Engineer: The target is an ABC transporter from Proteiniborus ethanoligenes: MRQDAILFEDTLRNNITMYQDVPDEKVISILSKVGLDSYANHDSLDMLILEGGTNLSGGEKRRVTLARSCLYS

The starting nanobody, numbered sequentially along its chain, is: QVQLQESGGGLVQAGGSLRLSCAASGRTRYLANVGWFRQAPGKEREFVAAVGWESDSTYYADSVKGRFTISRDNAKNTVFLQMNSLKPEDTAVYYCAGSVRFSISPEEELYDYWGKGTQVTVSS

Predicted complex (target, then binder):
């Protein structure tokens, strides 16, 4: 299944945590780990991802889905 | 569905300072970045600076680094451009522009919303 490849219209936080109760500090740490340092802060977690990640570059899409995968592995 | 309105332009002597404001209204949650472009008579519009709407990320054109500072006030949905050490070559119409893209870019084609512009004139 491609759950880790699907981005939906919601915040960066929710696209990574999939609505689980995960401390922001852990989400931020994972963002740094996958090379999204520019967004590894509390304010960026509220940035809106558009349906299918259409407002992200291909590299950003891959790293956000990687961040989701790292959180649950 | 996002409206941008510039203010603060005017006439200033070389070496002086001026502060531009860009007020955003409408569906501002869709904004990821807000920036400034400028266009002098007979020239192409060029990127000046941008800041993340939600983040602290900033990016400046080389020609303004050290002289201009971009900042935001989230409570007022406003982005500011503080312009110090102004030169006659800074004379232009300054446009506020907003993008839904996460990455800040100097490419005007990636900006989705535009203000009407405000004139800045720097006299020698």
């Amino acid at each position: 299944m491609r759950q880790d490849a699907i981005l939906f219209e919601d915040t960066l936080r929710n696209n990574i945590t999939m609505y689980q109760d995960v401390p922001d500090e852990k989400v931020i740490s994972i963002l740094s780990k996958v090379g999204l340092d520019s967004y590894a802060n509390h304010d960026s977690l509220d940035m809106l991802i558009l349906e299918g990640g259409t407002n992200l570059s291909g590299g950003e899409k891959r790293r956000v889905t990687l961040a989701r995968s790292c959180l649950y592995s | 569905q996002v409206q941008l309105q510039e203010s603060g332009g005017g006439l200033v002597q070389a070496g002086g300072s001026l502060r531009l404001s860009c007020a955003a209204s409408g569906r501002t949650r869709y904004l990821a970045n807000v920036g400034w472009f400028r266009q002098a008579p007979g020239k192409e519009r060029e990127f000046v600076a941008a800041v993340g709407w939600e983040s602290d990320s900033t990016y400046y054109a080389d020609s303004v680094k050290g002289r201009f500072t971009i900042s935001r006030d989230n409570a007022k949905n406003t982005v500011f451009l503080q312009m110090n050490s102004l030169k006659p070559e800074d004379t232009a119409v300054y446009y506020c522009a907003g993008s839904v893209r996460f990455s800040i870019s100097p490419e005007e084609e990636l900006y989705d919303y535009w203000g009407k512009g405000t004139q800045v004139t720097v006299s020698s």

All structures and binding effects here are computed predictions rather than measurements.

What do the binder edits A32I in CDR1 and S57L in CDR2 do?

Analyst: Together they are predicted to diminish binding. Ala32 only grazes the target's Met47, and Ser57 its Ser38. The larger side chains might crowd these spots, but the mutant has no reliable pose to show this or to single out either edit. The starting design remains our template, the best so far.

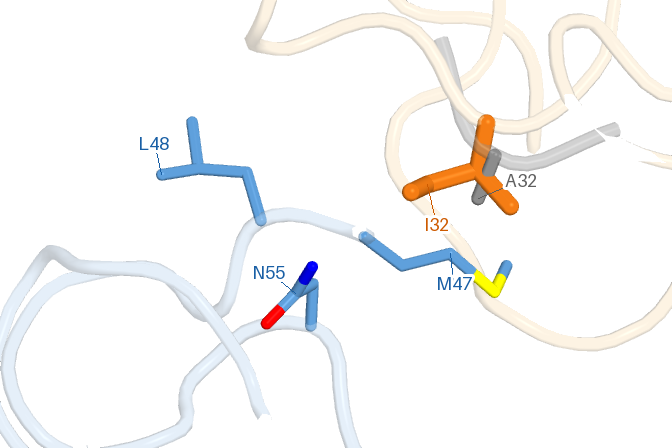
A32I beside target Met47, Leu48 and Asn55, with the old side chain gray, the new one orange and target residues blue. Only one of the repeated predictions is pictured each time, with dashes for its possible hydrogen bonds; the discussion ignores those that don't recur across predictions.

Engineer: What about R101P in CDR3?

Analyst: That mutant is expected to be a weaker binder. Arg101 makes only glancing contact with target Asn55, and the proline version cannot be placed confidently. Proline restricts the backbone and removes its amide hydrogen, which may disturb a loop whose neighbouring Val100 and Phe102 hydrogen-bond to Asn55. The template stays.

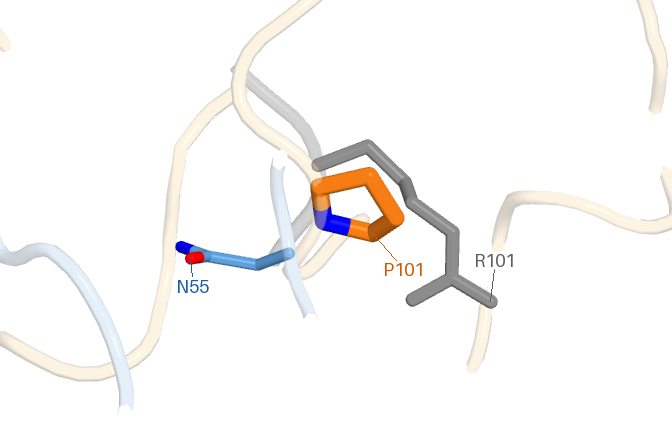
R101P near target Asn55, with the mutant laid onto the earlier design's pose.

Engineer: How does E54Y in CDR2 fare alongside R101Q and F102I in CDR3?

Analyst: The combination is predicted to boost binding and becomes the template. Glu54 rested against target Met47, while Tyr54 also reaches Asp43 and Asp46, acidic residues that plausibly prefer a neutral neighbour. Gln101 sits more fully against target Asn55 than arginine did. Ile102 keeps the backbone hydrogen bonds to target Tyr39 and Asn55, but gives up packing with Leu48, Ile49 and Asn55 while picking up Glu60. This mutant alone cannot tell us which edit helps.

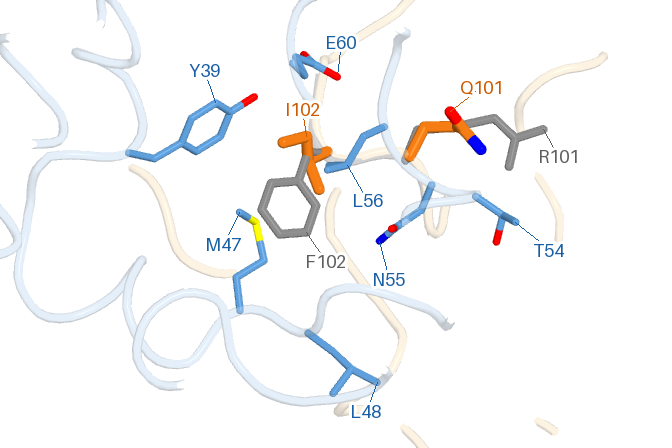
F102I and R101Q among target Tyr39, Met47, Leu48, Asn55, Leu56 and Glu60.

Engineer: What happens with Y54F on that template?

Analyst: Binding is predicted to diminish, so Tyr54 stays. Tyrosine lies against target Asp43, Asp46 and Met47, whereas the mutant's placement is uncertain. Only the hydroxyl is removed, which suggests that a polar tip suits this partly acidic patch, although no specific hydrogen bond is modelled for it.

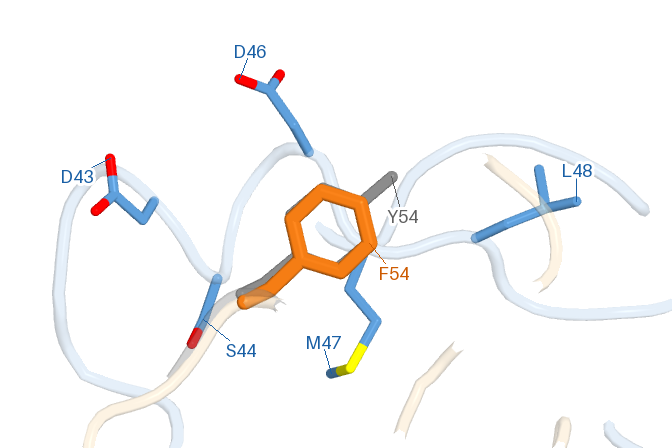
Y54F beside target Asp43, Ser44, Asp46, Met47 and Leu48.

Engineer: And Y30D in CDR1 with I102L?

Analyst: This is expected to be a much weaker binder, and neither edit is kept. In the template, Tyr30 hydrogen-bonds to target Glu9 and covers Leu48 and Leu50, while Ile102 contacts target Tyr39, Met47, Leu56 and Glu60. No dependable pose emerges for the mutant. Aspartate could sacrifice the ring's packing and repel Glu9, but leucine's different branching may also contribute.

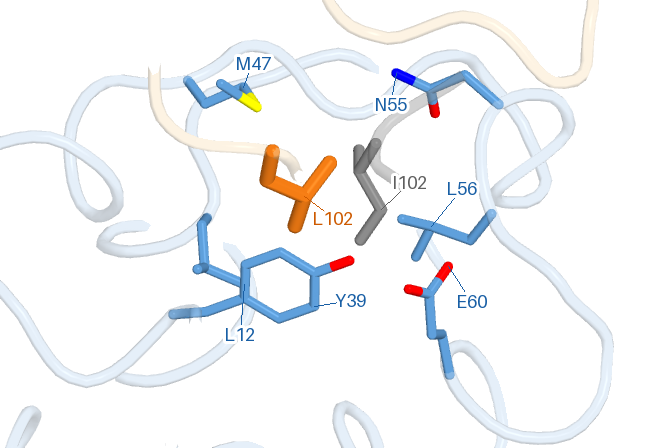
I102L among target Leu12, Tyr39, Met47, Asn55, Leu56 and Glu60.

Engineer: What does I102F, a return to the starting residue, do by itself?

Analyst: It is predicted to boost binding greatly, giving a new template. Phe102 loses isoleucine's contact with target Glu60 but recovers packing against Leu48, Ile49 and Asn55, while keeping Tyr39, Met47, Leu56 and the backbone hydrogen bonds. The broad ring seems to fill this largely hydrophobic site better. That implies the earlier gain came from E54Y, R101Q or both, despite F102I. Those two edits carry forward.

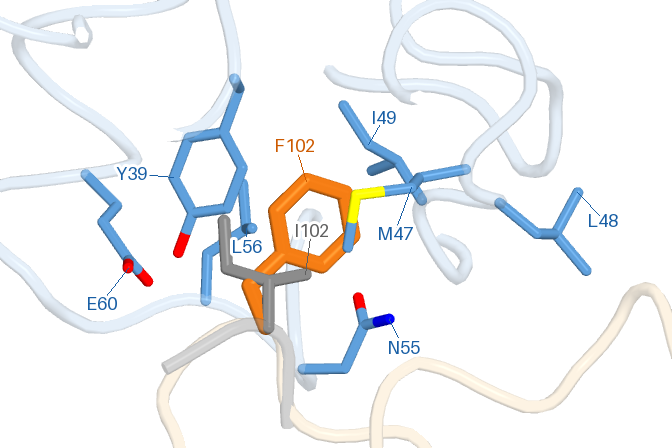
I102F among target Tyr39, Met47, Leu48, Ile49, Asn55, Leu56 and Glu60.

Engineer: How do Y54R and Q101Y compare with that?

Analyst: The pair is expected to make a weaker binder, so the template holds. Arg54 meets the same target residues as tyrosine, Asp43, Asp46 and Met47, and Tyr101 leans on target Asn55 as glutamine did. The contacts therefore don't explain the loss. A positive charge near aspartates looks attractive, but no salt bridge is modelled.

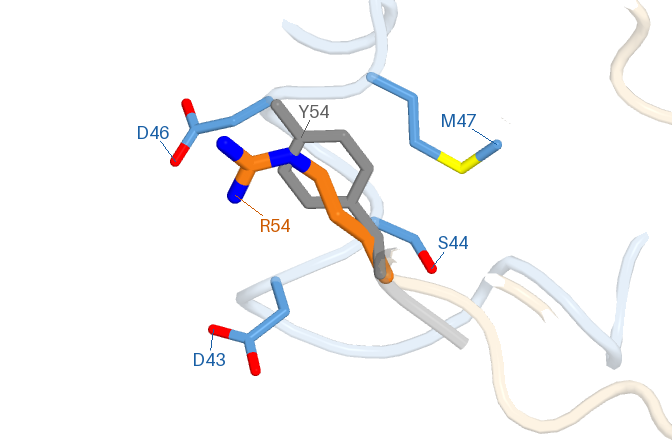
Y54R beside target Asp43, Ser44, Asp46 and Met47.

Engineer: Suppose the edits are Y54N, V100E and Q101L.

Analyst: They are predicted to diminish binding sharply, and all are dropped. The template has Tyr54 on the target's Asp43, Asp46 and Met47, Val100 against its Leu50, and Gln101 against its Asn55. The mutant cannot be positioned with confidence. Asparagine may cover too little surface, and glutamate would put a charge beside a hydrophobic leucine, but the edits' effects cannot be separated.

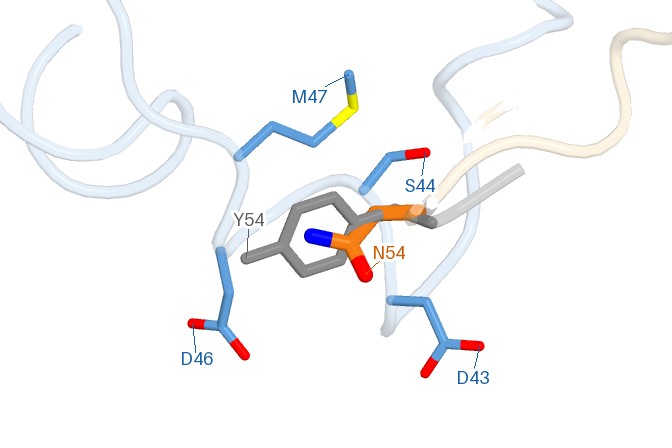
Y54N near target Asp43, Ser44, Asp46 and Met47.

Engineer: What comes of S55F in CDR2 with F102Y?

Analyst: A far weaker binder is expected, leaving the template unchanged. Ser55 skims target Ser38 and Ser44, whereas Phe55 settles against Tyr39 and Met47. Tyr102 gains a hydrogen bond to the backbone of target Leu48, yet loses packing with Leu48, Ile49 and Asn55 and the backbone hydrogen bond to Tyr39. The binder's Tyr54 also loses target Asp46. Accommodating either the hydroxyl or the new ring may shift the interface.

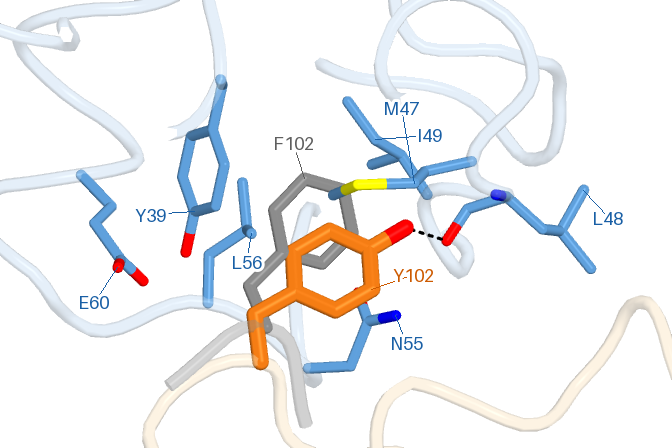
F102Y among target Tyr39, Met47, Leu48, Ile49, Asn55, Leu56 and Glu60.

Engineer: And Y54G alone?

Analyst: That edit is predicted to diminish binding greatly. Gly54 forms backbone hydrogen bonds with target Ser44, and the binder's Ser55 now meets target Tyr39, but tyrosine's packing over Asp43, Asp46 and Met47 is gone. The new bonds apparently cannot replace that surface, and glycine may also loosen the loop. Tyr54 is retained.

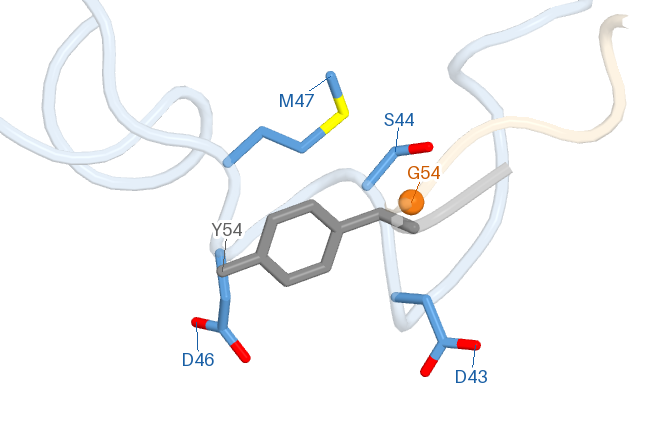
Y54G next to target Asp43, Ser44, Asp46 and Met47.

Engineer: What about two arginines in CDR2, S55R and S57R?

Analyst: This mutant is expected to be a stronger binder, and both edits enter the template. Where Ser55 only brushed the target, Arg55 hydrogen-bonds to its Ser38 and lies against Tyr39, as a long side chain with a polar tip can. Arg57 has no consistent target contact, losing serine's faint one with Ser38. The contacts point toward Arg55, but this mutant does not isolate it.

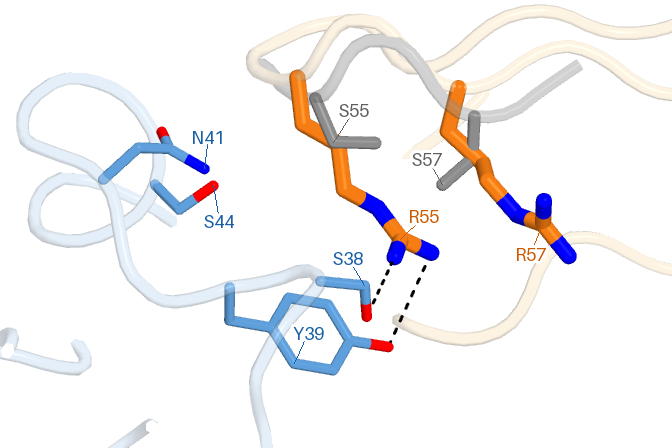
S55R and S57R near target Ser38, Tyr39, Asn41 and Ser44.

Engineer: How does R29K in CDR1 do with V100H and S103G in CDR3?

Analyst: The set is predicted to diminish binding and is not adopted. Lys29, like arginine, hardly reaches target Leu48. His100 preserves valine's packing with target Leu50 and its backbone hydrogen bond to Asn55. The clearest difference is that Gly103 loses serine's hydrogen bond to target Glu60, leaving only light contact there and with Tyr39. That is a plausible cause, though the other edits may share it.

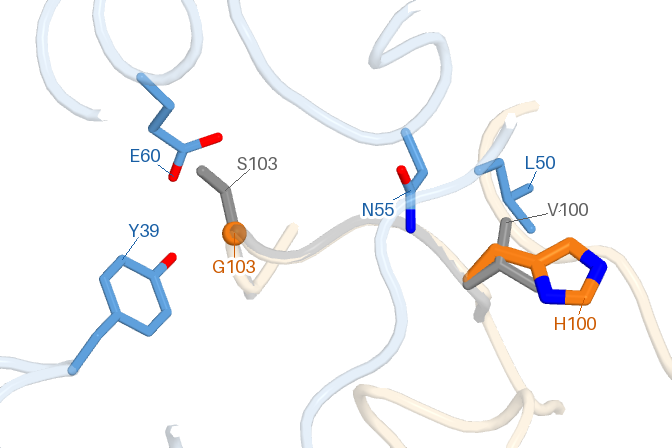
V100H and S103G with target Tyr39, Leu50, Asn55 and Glu60.

Engineer: What is the effect of A32S?

Analyst: Predicted binding is essentially unchanged. Alanine and serine both sit at the fringe of target Met47, and the added hydroxyl finds no partner on the target. Either small residue seems acceptable, and the template keeps Ala32.

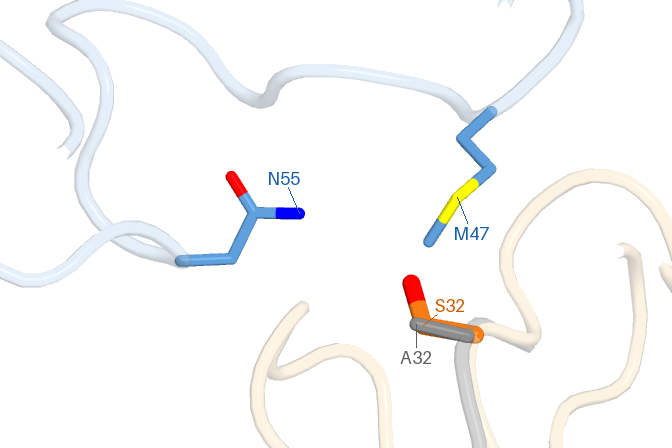
A32S near target Met47 and Asn55.

Engineer: And of F102V?

Analyst: The mutant is expected to be a much weaker binder, so Phe102 stays. Its ring spans target Tyr39, Met47, Leu48, Ile49, Asn55 and Leu56, while valine yields no trustworthy pose. Valine is probably too small for this site. Taken with the isoleucine comparison, this suggests that size and shape matter here as well as hydrophobicity.

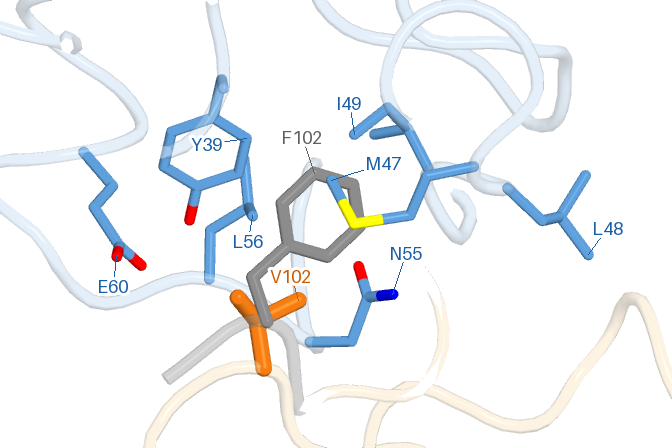
F102V among target Tyr39, Met47, Leu48, Ile49, Asn55, Leu56 and Glu60.

Engineer: Where do R55V and Q101H leave things?

Analyst: Binding is predicted to stay about level, and the template is kept. Val55 loses arginine's hydrogen bond to target Ser38 and its packing with Tyr39, merely skirting Ser38, Asn41 and Ser44. His101 contacts target Asn55 as glutamine did, and the binder's Arg57 now rests on Ser38. That contact or the histidine may compensate, so Arg55 does not look indispensable.

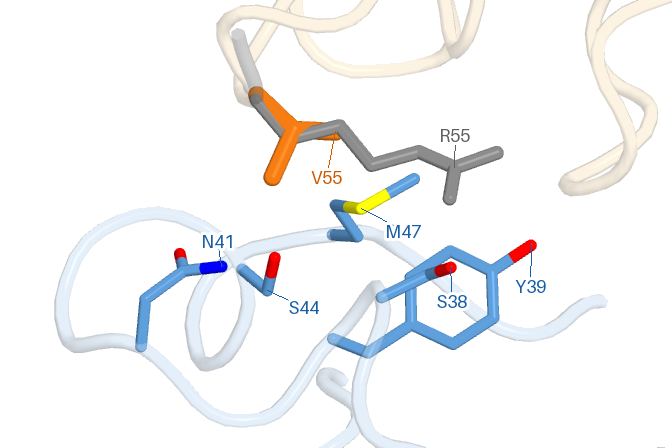
R55V near target Ser38, Tyr39, Asn41, Ser44 and Met47.

Engineer: What about R29Y, V100K and F102N?

Analyst: These are predicted to diminish binding severely, and none carries forward. Arg29 has only marginal contact with target Leu48, but Val100 meets target Leu50 and Phe102 occupies the hydrophobic site. The mutant's pose is too uncertain to give new contacts. A small polar residue replacing the ring is a likely liability, given the other edits at 102, though Lys100 and Tyr29 could matter too.

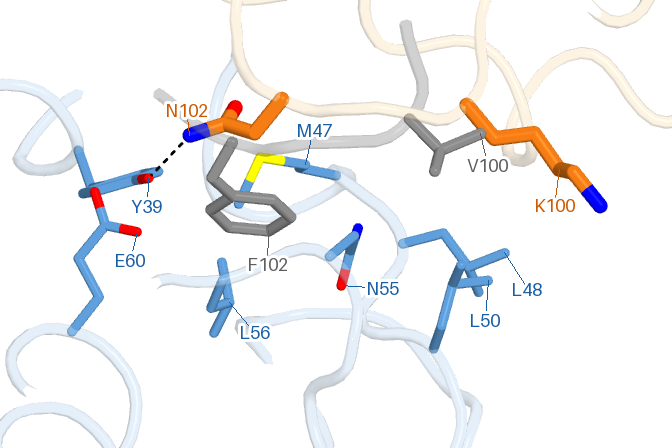
F102N and V100K among target Tyr39, Met47, Leu48, Leu50, Asn55, Leu56 and Glu60.

Engineer: Which design is best overall?

Analyst: The template carrying E54Y, S55R, S57R and R101Q is expected to be a much stronger binder than the start, and its interface is confidently modelled. Its sequence is: QVQLQESGGGLVQAGGSLRLSCAASGRTRYLANVGWFRQAPGKEREFVAAVGWYRDRTYYADSVKGRFTISRDNAKNTVFLQMNSLKPEDTAVYYCAGSVQFSISPEEELYDYWGKGTQVTVSS

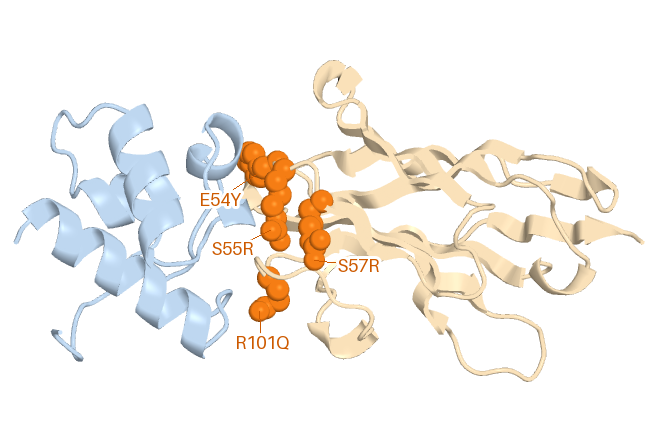
The whole final complex, with the target pale blue, the binder pale orange and side chains that differ from the start as orange spheres.

Engineer: So what does this target want from a binder?

Analyst: The predictions favor two aromatic anchors, each supported by single edits. Binder position 102 does best with phenylalanine, packed among target Tyr39, Met47, Leu48, Ile49 and Leu56, with its backbone bonded to Tyr39 and Asn55. Position 54 does best with tyrosine across target Asp43, Asp46 and Met47, where both ring and hydroxyl appear useful.

Around them, with less certainty because the edits came in groups, the predictions favor Tyr30 against target Glu9, Leu48 and Leu50, a compact hydrophobic Val100 beside target Leu50, and a Ser103 hydroxyl for target Glu60. Glutamine or perhaps histidine at 101 suits target Asn55. Arginines at 55 and 57 are favored as a pair, though 55 seems to allow alternatives, and 32 accepts alanine or serine.

They argue against shrinking Phe102, stripping Tyr54 of its hydroxyl or ring, and putting proline at 101. More tentatively, they disfavor polar groups at 102, an acid at 30 and a charge at 100. Where a mutant gains a hydrogen bond but gives up an anchor's packing, predicted binding falls, so preserving that packing comes first.